# Substitutions in a minibinder against a Flavobacteriaceae epimerase

The target is an epimerase from Flavobacteriaceae.

Target sequence: MKISILGCGWLGLPLAKELQKQGHRIKGSTTSAEKLGILSSEGIQPYQISVSSEGISGEIQEFLAETNVLIIDIPPGLRRDPEQDFAGGIEKIVKEVEKSGLKKLLFVSSTTVYEDTAEIPTYTEEDAPNGTSEAAKQLISVEKMLLQNVFFDACILRFGGLIGADRHPVKYLSGRKNISNPLAPVNLIHQQDCINIISAILKKDAFNGIYNGVFPEHPTKKEYYSKAAIERNLPVPEFDFDAPSQGKIIDASKVERELGVKFQNKI

Starting binder sequence: DDDDEDYELNAFVDDDGDVLWTIENDDGEEQSGEMESDDDLDLRDYLRDRLGDVFGDNLEDVIRRVEDAIDDGERFFTIRFRRRR

Predicted structure:
């Protein structure tokens, strides 16, 4: 099938490559002119597209033309530019999607839409998103806008913290002090499991509703990153225990039950 | 050449949008920090205020490269630059 990926970054690029191996034809976007050659060299039809408070820059109509599925995988970026309106930018994308006649849209959202608290609640997709950060509010607004649209079917995919086989966050935490929330459970997902979930949504044509994507094991932040540092012969991170930990557990059993996905890539 | 100093900025953007970073020069001098997603400063102003003296003449180029990486959704990125001593 023909798939347009808005945001061929850290997840979007390897996703595009895997979908091509599955026989799909991919249009991919980046904000960086430098990366156009990289996309082209991987067989991805390249587009330079930016979404900002001023709207859309780039050839959005051609990007959407003759496309069966749009995957939106761009971050909000709200606090870097106070004039940037992520939800407003996505609304402009939605209007172009409506004009194009495209009927299926996947939005890569985040478990940030669920609020961390001292009670460490467990959330499912049936729970109303309640996050209070500006990023959470923008994502919640976008999710609602997409799910309520009558011109296309939308899937909202809320990923936990992304990790990959070649890079691990512990390298950036190693040797740091006063790291917050040591007793909070981690909610992580390996890049390959993200790709597997998206592939399952495409295969099962599951463009109706919301899915969480989080590995089903939730050690505390302290336990997880201390172990990861030791395994890599890195200095163990030090944590701030003076404040109560704020956290949550994300239940992602829906993708297993409805899509037959198994989380196979350990965190 | 021999008067120049090489720097390596390594960064990780977590799910909450916090930017964790470490910067090291070729003498092994190292700094680290975290910009929280709810910080009142935007990313450009944060980097200018926190690391502007380190970036030196490279200030606008390094900031642009950080902004581009984050805008493309990169969770892990490295920026190397050379500064005249």
């Amino acid at each position: 099938m023909k798939i347009s990926i808005l945001g061929c970054g850290w997840l979007g690029l390897p996703l595009a490559k895997e979908l091509q191996k599955q026989g799909h034809r991919i249009k991919g976007s980046t904000t960086s002119a430098e990366k156009l050659g990289i996309l082209s060299s991987e067989g991805i039809q390249p587009y330079q597209i930016s979404v900002s408070s001023e709207g859309i820059s780039g050839e959005i109509q051609e990007f959407l033309a003759e496309t069966n599925v749009l995957i939106i995988d761009i971050p909000p970026g709200l606090r870097r530019d106070p004039e940037q309106d992520f939800a407003g930018g996505i609304e402009k994308i939605v209007k172009e999607v409506e004009k194009s006649g495209l009927k299926k849209l996947l939005f890569v959202s985040s478990t940030t839409v669920y609020e961390d608290t001292a009670e460490i609640p467990t959330y499912t997709e049936e729970d109303a998103p309640n996050g209070t950060s500006e990023a959470a509010k923008q994502l919640i607004s976008v999710e609602k806008m997409l799910l309520q649209n009558v011109f296309f079917d939308a899937c909202i995919l809320r990923f936990g913290g992304l990790i990959g086989a070649d890079r691990h966050p512990v390298k950036y935490l190693s040797g740091r002090k006063n790291i917050s929330n040591p007793l909070a459970p981690v909610n992580l997902i390996h890049q390959q499991d993200c790709i597997n979930i998206i592939s399952a949504i495409l295969k099962k044509d599951a463009f109706n509703g919301i899915y969480n994507g989080v590995f089903p094991e939730h050690p505390t932040k302290k336990e997880y990153y201390s172990k990861a540092a030791i395994e890599r012969n890195l200095p163990v991170p030090e944590f701030d225990f003076d404040a109560p930990s704020q956290g949550k557990i994300i239940d992602a059993s829906k993708v297993e039950r409805e899509l037959g996905v198994k989380f196979q890539n350990k965190i | 050449d021999d008067d120049d100093e090489d720097y390596e900025l390594n960064a990780f953007v977590d799910d909450d949008g916090d930017v964790l970073w470490t910067i090291e020069n070729d003498d092994g001098e190292e700094q680290s920090g975290e910009m929280e997603s709810d910080d009142d400063l935007d990313l450009r102003d944060y980097l200018r205020d926190r690391l502007g003296d380190v970036f030196g003449d490279n200030l606008e180029d390094v900031i642009r490269r950080v902004e581009d990486a984050i805008d493309d959704g990169e969770r892990f990125f490295t920026i190397r630059f050379r500064r005249r001593r």

All structures and binding effects described here are computational predictions; none has been measured.

## Round 1: D15Q/G33Y/D72T

Binder loop residue D15 hydrogen-bonds to target T112 and G161, and the backbone of strand residue G33 to target R176. In the binder's second helix, D72 hydrogen-bonds to target T30 and T31 and forms a salt bridge with K35.

The combination is predicted to be deleterious and is dropped. The variant cannot be placed reliably on the target. Losing D72's polar network could contribute, but the substitutions cannot be separated.

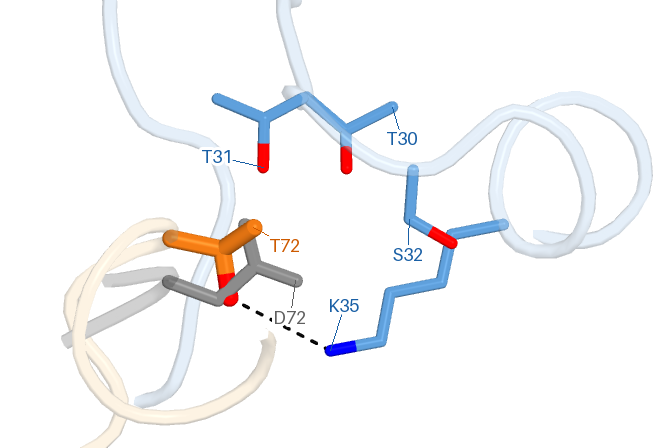
D72T beside target T30, T31 and K35, with the old side chain gray, the new one orange and target residues blue. In every panel, a dashed line is a polar contact in that particular model; some don't hold up in repeat predictions, and the text doesn't count them.

## Round 2: A11P/L43E/D72M

In the binder, first-strand A11 grazes target Y172, first-helix L43 rests against target R80, and D72 engages target T30, T31 and K35.

The predicted effect is negative, so the parent sequence stays. Again no dependable binding geometry emerges. Methionine cannot reproduce a carboxylate's bonds, and proline may also disrupt the strand.

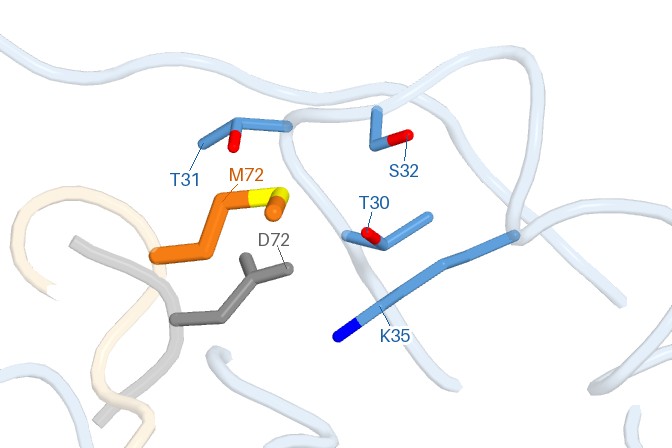
D72M with target T30, T31, S32 and K35.

## Round 3: D15E/D68N

Binder D15 bonds to target T112 and G161, while D68, in the second helix, just reaches target T31.

The pair is predicted to be neutral and is not retained. E15 makes only glancing contacts, N68 lies against target S32, and binder R64 loses its salt bridge to target E34. Small gains and losses may cancel.

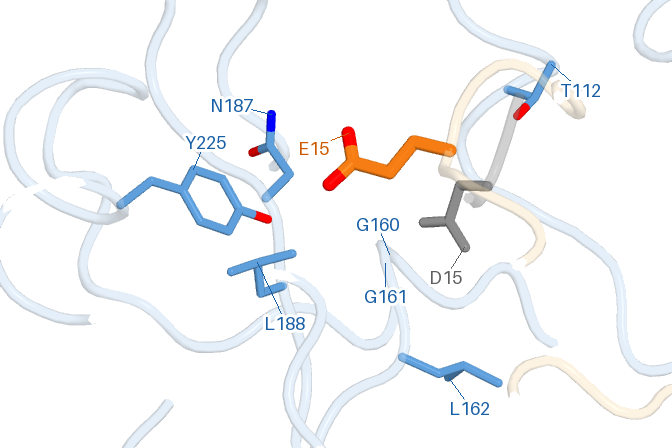
D15E among target T112, G161, L188 and Y225.

## Round 4: F12Y/T22I/D42S

Binder F12, in the first strand, lies against target P169 and Y172. Second-strand T22 brushes target R176, and loop residue D42 contacts target R80.

This set is predicted to be strongly beneficial and becomes the parent sequence. Y12 keeps the same partners, I22 settles against target K171 and Y172, and S42 only skims target R80 and P82. Added nonpolar packing around Y172 is a plausible cause, although no substitution is tested alone.

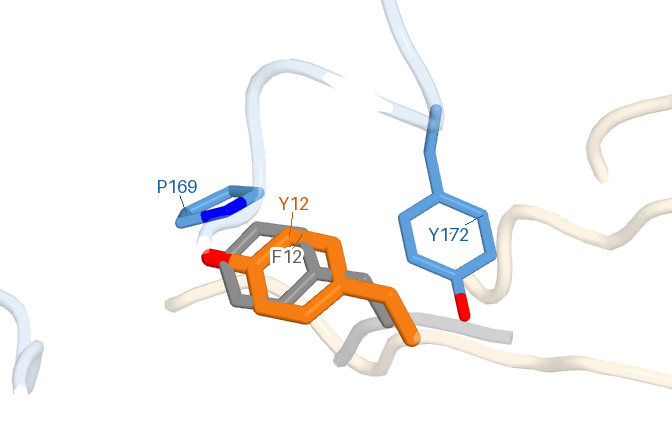
F12Y beside target P169 and Y172.

## Round 5: D15E

In the current parent sequence, D15 touches target G161 and hydrogen-bonds to its backbone.

The substitution is expected to help and is carried forward. E15 lies across target G160 and G161 and makes a backbone hydrogen bond to target S110; elsewhere, binder D68 gains a salt bridge to target R80. The longer side chain may fit this glycine-lined surface better. Because round 3 shows no net gain, the benefit may depend on the surrounding sequence or be masked there by D68N.

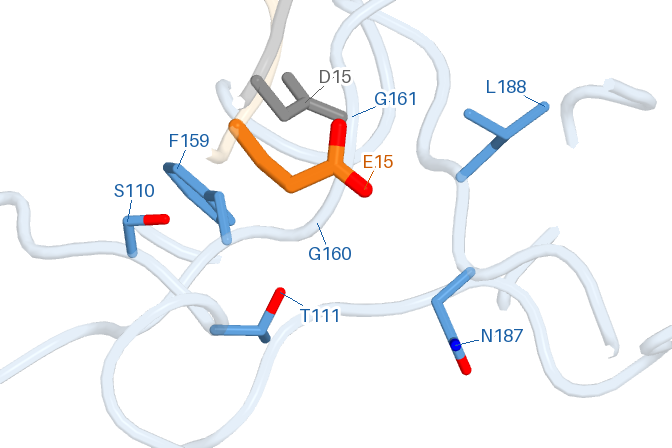
D15E with target S110, G160 and G161.

## Round 6: D18N

D18, in the binder's second strand, has no persistent target contact.

The change is predicted to be neutral and is left out. N18 also finds no partner, which probably explains why its charge matters little.

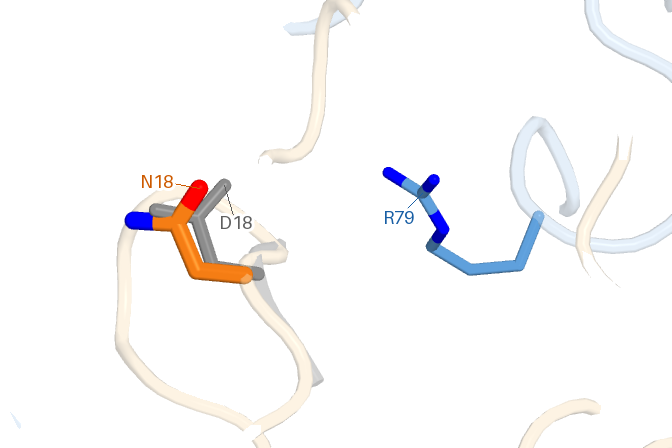
D18N and target R79.

## Round 7: L41N

Binder loop residue L41 makes marginal contact with target P82.

No appreciable effect is predicted, and the parent sequence stands. N41 is equally peripheral, suggesting that leucine buries little surface here.

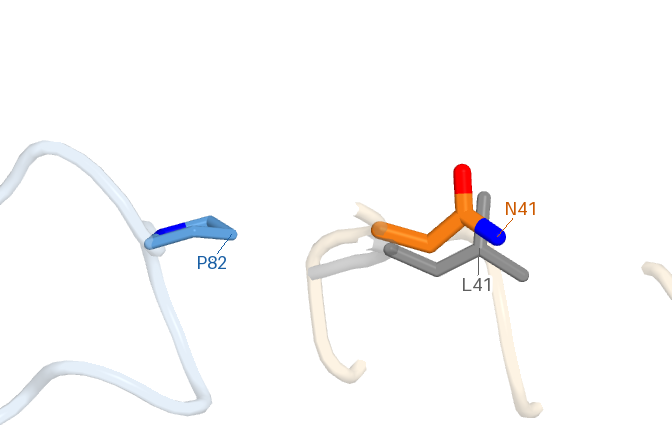
L41N and target P82.

## Round 8: E36M/D39E/F76Y

Binder loop residues E36 and D39 graze target R79 and P82, respectively. F76, in the fourth strand, nestles among target W10, I163, R167, H168, P169 and Y172.

The predicted effect is neutral, and the set is not kept. Y76 preserves most of that packing and hydrogen-bonds to the backbone of target L162, while M36 and E39 make little or no contact. The site appears to accept either aromatic ring.

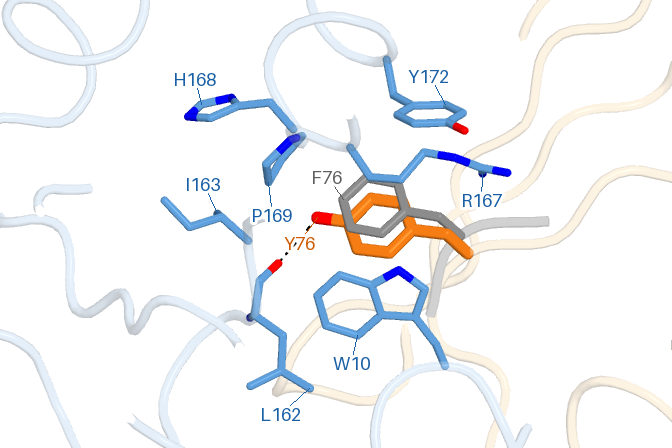
F76Y among target W10, L162, R167, H168 and Y172.

## Round 9: D16H/R44E/F76E

Binder loop residue D16 hydrogen-bonds to target T112, first-helix R44 brushes target R79, and F76 fills the site around target W10 and Y172.

These substitutions are expected to hurt and are discarded. H16 still bonds to T112 and E44 has no stable contact, while E76 retains packing only with target R167. Loss of the buried ring is the likeliest, though unisolated, cause.

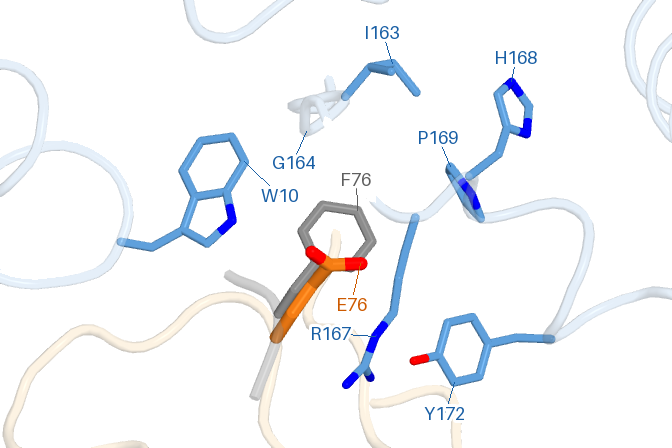
F76E with target W10, R167, P169 and Y172.

## Round 10: E15K/D16N/I22A

Binder E15 contacts target S110, G160 and G161, D16 bonds to target T112, and I22 leans on target K171 and Y172.

The combination is predicted to be strongly deleterious and is rejected. K15 and N16 keep their predecessors' contacts, but A22 scarcely reaches its partners, and binder D68 loses its salt bridge to target R80. Reduced packing at position 22 may be responsible, as may the loop's more positive charge.

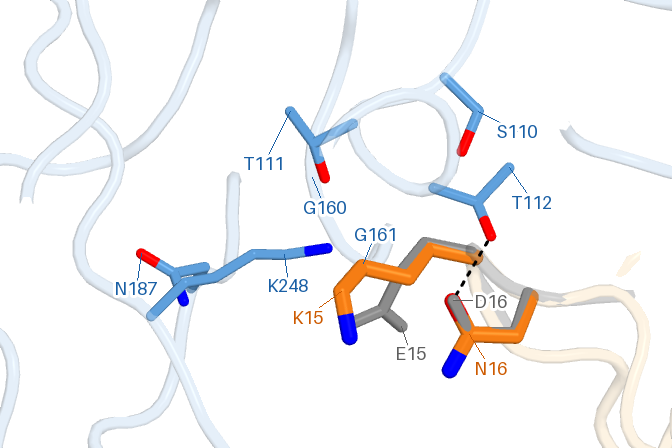
E15K/D16N beside target S110, T112, G160 and G161.

## Round 11: D16L/W21F/E34Q

Binder D16 bonds to target T112, and second-strand W21 skims target Y172. Binder E34, in the third strand, forms a salt bridge with target R176.

A negative effect is predicted, leaving the parent sequence unchanged. L16 loses the hydrogen bond, F21 remains marginal, and Q34 holds R176 through a hydrogen bond instead of a charge pair. Weakening two polar contacts together could explain the result.

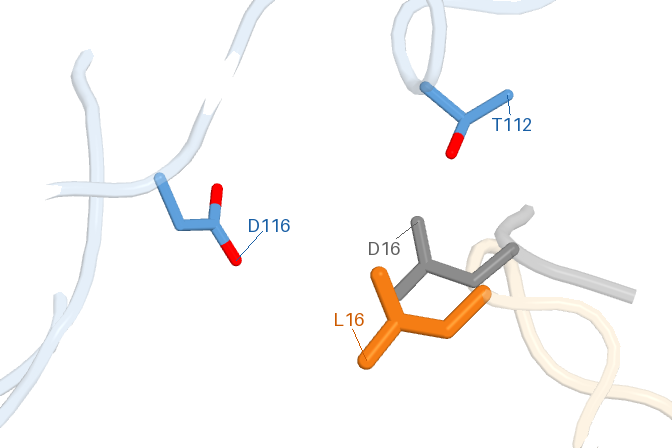
D16L with target T112 and D116.

## Round 12: E74D

Binder loop residue E74 touches target G9, hydrogen-bonds to the backbone of target W10 and pairs with target K35.

The substitution is predicted to be beneficial and enters the parent sequence. D74 keeps all three interactions, so its own contacts do not explain the gain. Elsewhere, binder R64 pairs with target E34 and binder T78 bonds to target R167 while other contacts lapse, perhaps reflecting a small shift of the binder.

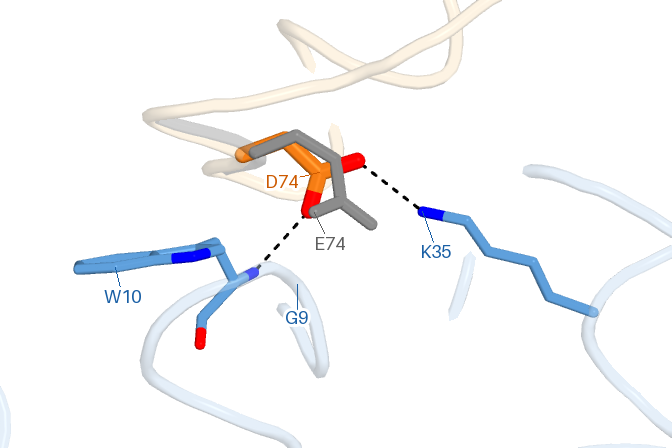
E74D beside target G9, W10 and K35.

## Round 13: G17M/M35W

Binder G17, in the second strand, hardly contacts target R79, whereas third-strand M35 rests against it.

The predicted effect is positive, and both substitutions are kept. M17 reaches target P75, P76 and A135, while W35 only grazes target L78 and R80. Binder Y12 also gains a hydrogen bond to the backbone of target L162. Covering a nonpolar patch with methionine is a reasonable explanation, but a contribution from W35 cannot be excluded.

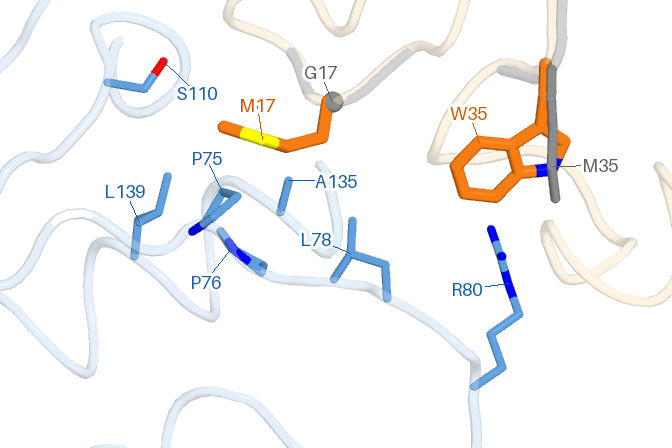
G17M/M35W with target P75, P76, L78, R80 and A135.

## Round 14: G73A

Binder loop residue G73 lightly touches target G9, W10, D73 and P75.

Alanine is expected to make little difference and is not adopted. A73 forms a main-chain hydrogen bond with target W10, but binder D72 loses one with target G9. With other contacts also exchanged, the loop seems to trade interactions without net gain.

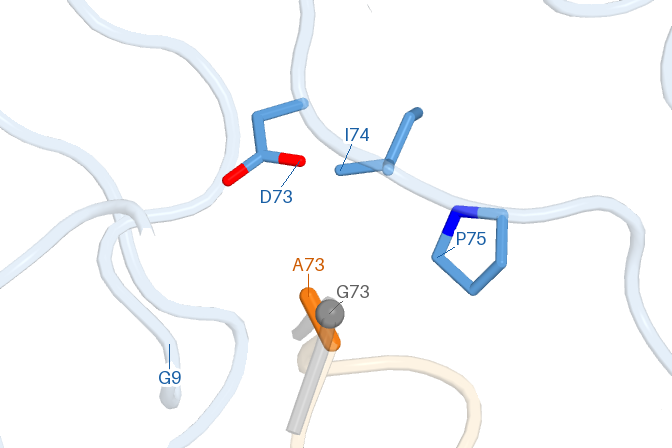
G73A near target G9, D73, I74 and P75.

## Round 15: L41Q/D74Q/F77Q

Binder L41 brushes target R80, and fourth-strand F77 brushes target R167. D74 engages target G9, W10 and K35.

The set is predicted to be deleterious and is dropped. Q41 and Q77 make little or no contact, and Q74 loses both the salt bridge and the hydrogen bond. Removing the carboxylate probably matters, although replacing F77 might also disturb the binder's fold.

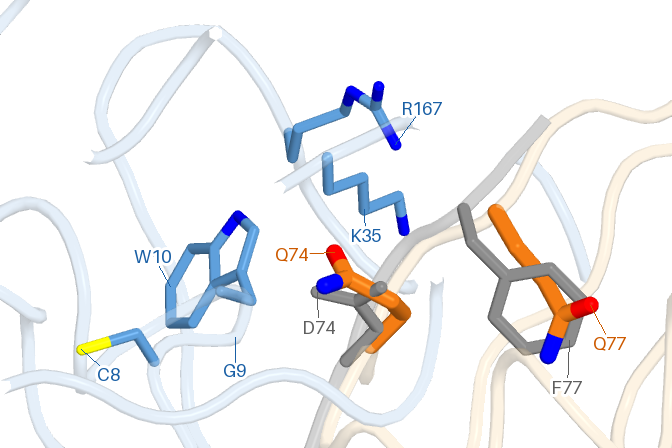
D74Q/F77Q with target G9, W10, K35 and R167.

## Round 16: D39W/F76E

The backbone of binder D39 hydrogen-bonds to target R80, and F76 sits among target W10, R167, H168, P169 and Y172.

The pair is expected to hurt and is not retained. W39 has no lasting contact. E76 gains a salt bridge to target K171 and a hydrogen bond to Y172, but leaves W10, H168 and P169. Taken with round 9, this suggests that polar bonds compensate poorly for the missing ring.

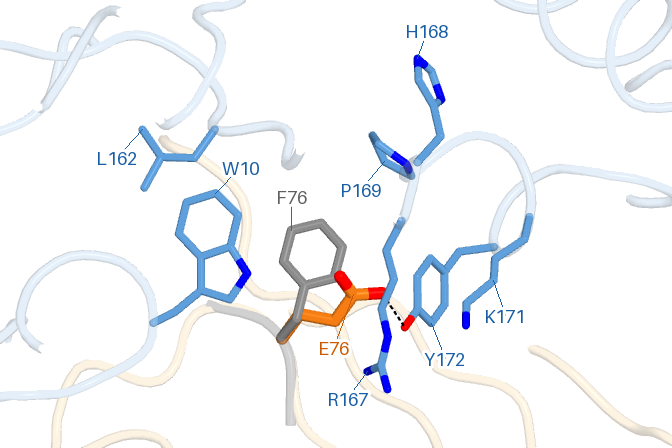
F76E among target W10, R167, K171 and Y172.

## Final design: F12Y/D15E/G17M/T22I/M35W/D42S/E74D

The best design combines rounds 4, 5, 12 and 13. Its predicted improvement over the start is large, and its interface is modelled with confidence.

Final sequence: DDDDEDYELNAYVDEDMDVLWIIENDDGEEQSGEWESDDDLSLRDYLRDRLGDVFGDNLEDVIRRVEDAIDDGDRFFTIRFRRRR

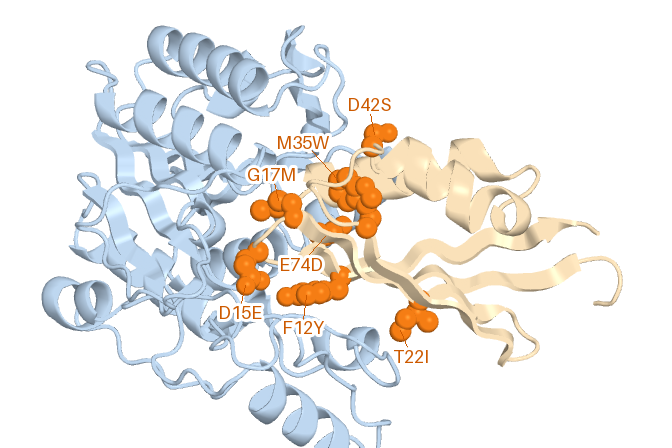
The final complex, with the target pale blue, the binder pale orange and side chains that differ from the start as orange spheres.

## What the predictions favor

The predictions favor nonpolar packing around target Y172, supplied by an aromatic residue at binder position 12, leucine at 20, isoleucine at 22, and phenylalanine or tyrosine at 76, which also reaches target W10. Methionine at 17 covers a second patch at target P75, P76 and A135. The gains associated with positions 12, 17 and 22 all come from combined substitutions.

Acidic residues supply much of the remaining interface. Aspartates at 72 and 74 pair with target K35 and bond to nearby loops, and glutamate at 15 suits target G160 and G161. Binder D16, E34 and D71 engage target T112, R176 and R79, respectively. Peripheral binder positions 18 and 41 tolerate asparagine without predicted benefit.

The predictions disfavor combinations that put glutamate at 76, remove the carboxylate at 72 or 74, or weaken the polar contacts at 16 and 34. Shrinking residue 22 while making positions 15 and 16 more positive carries the largest predicted penalty.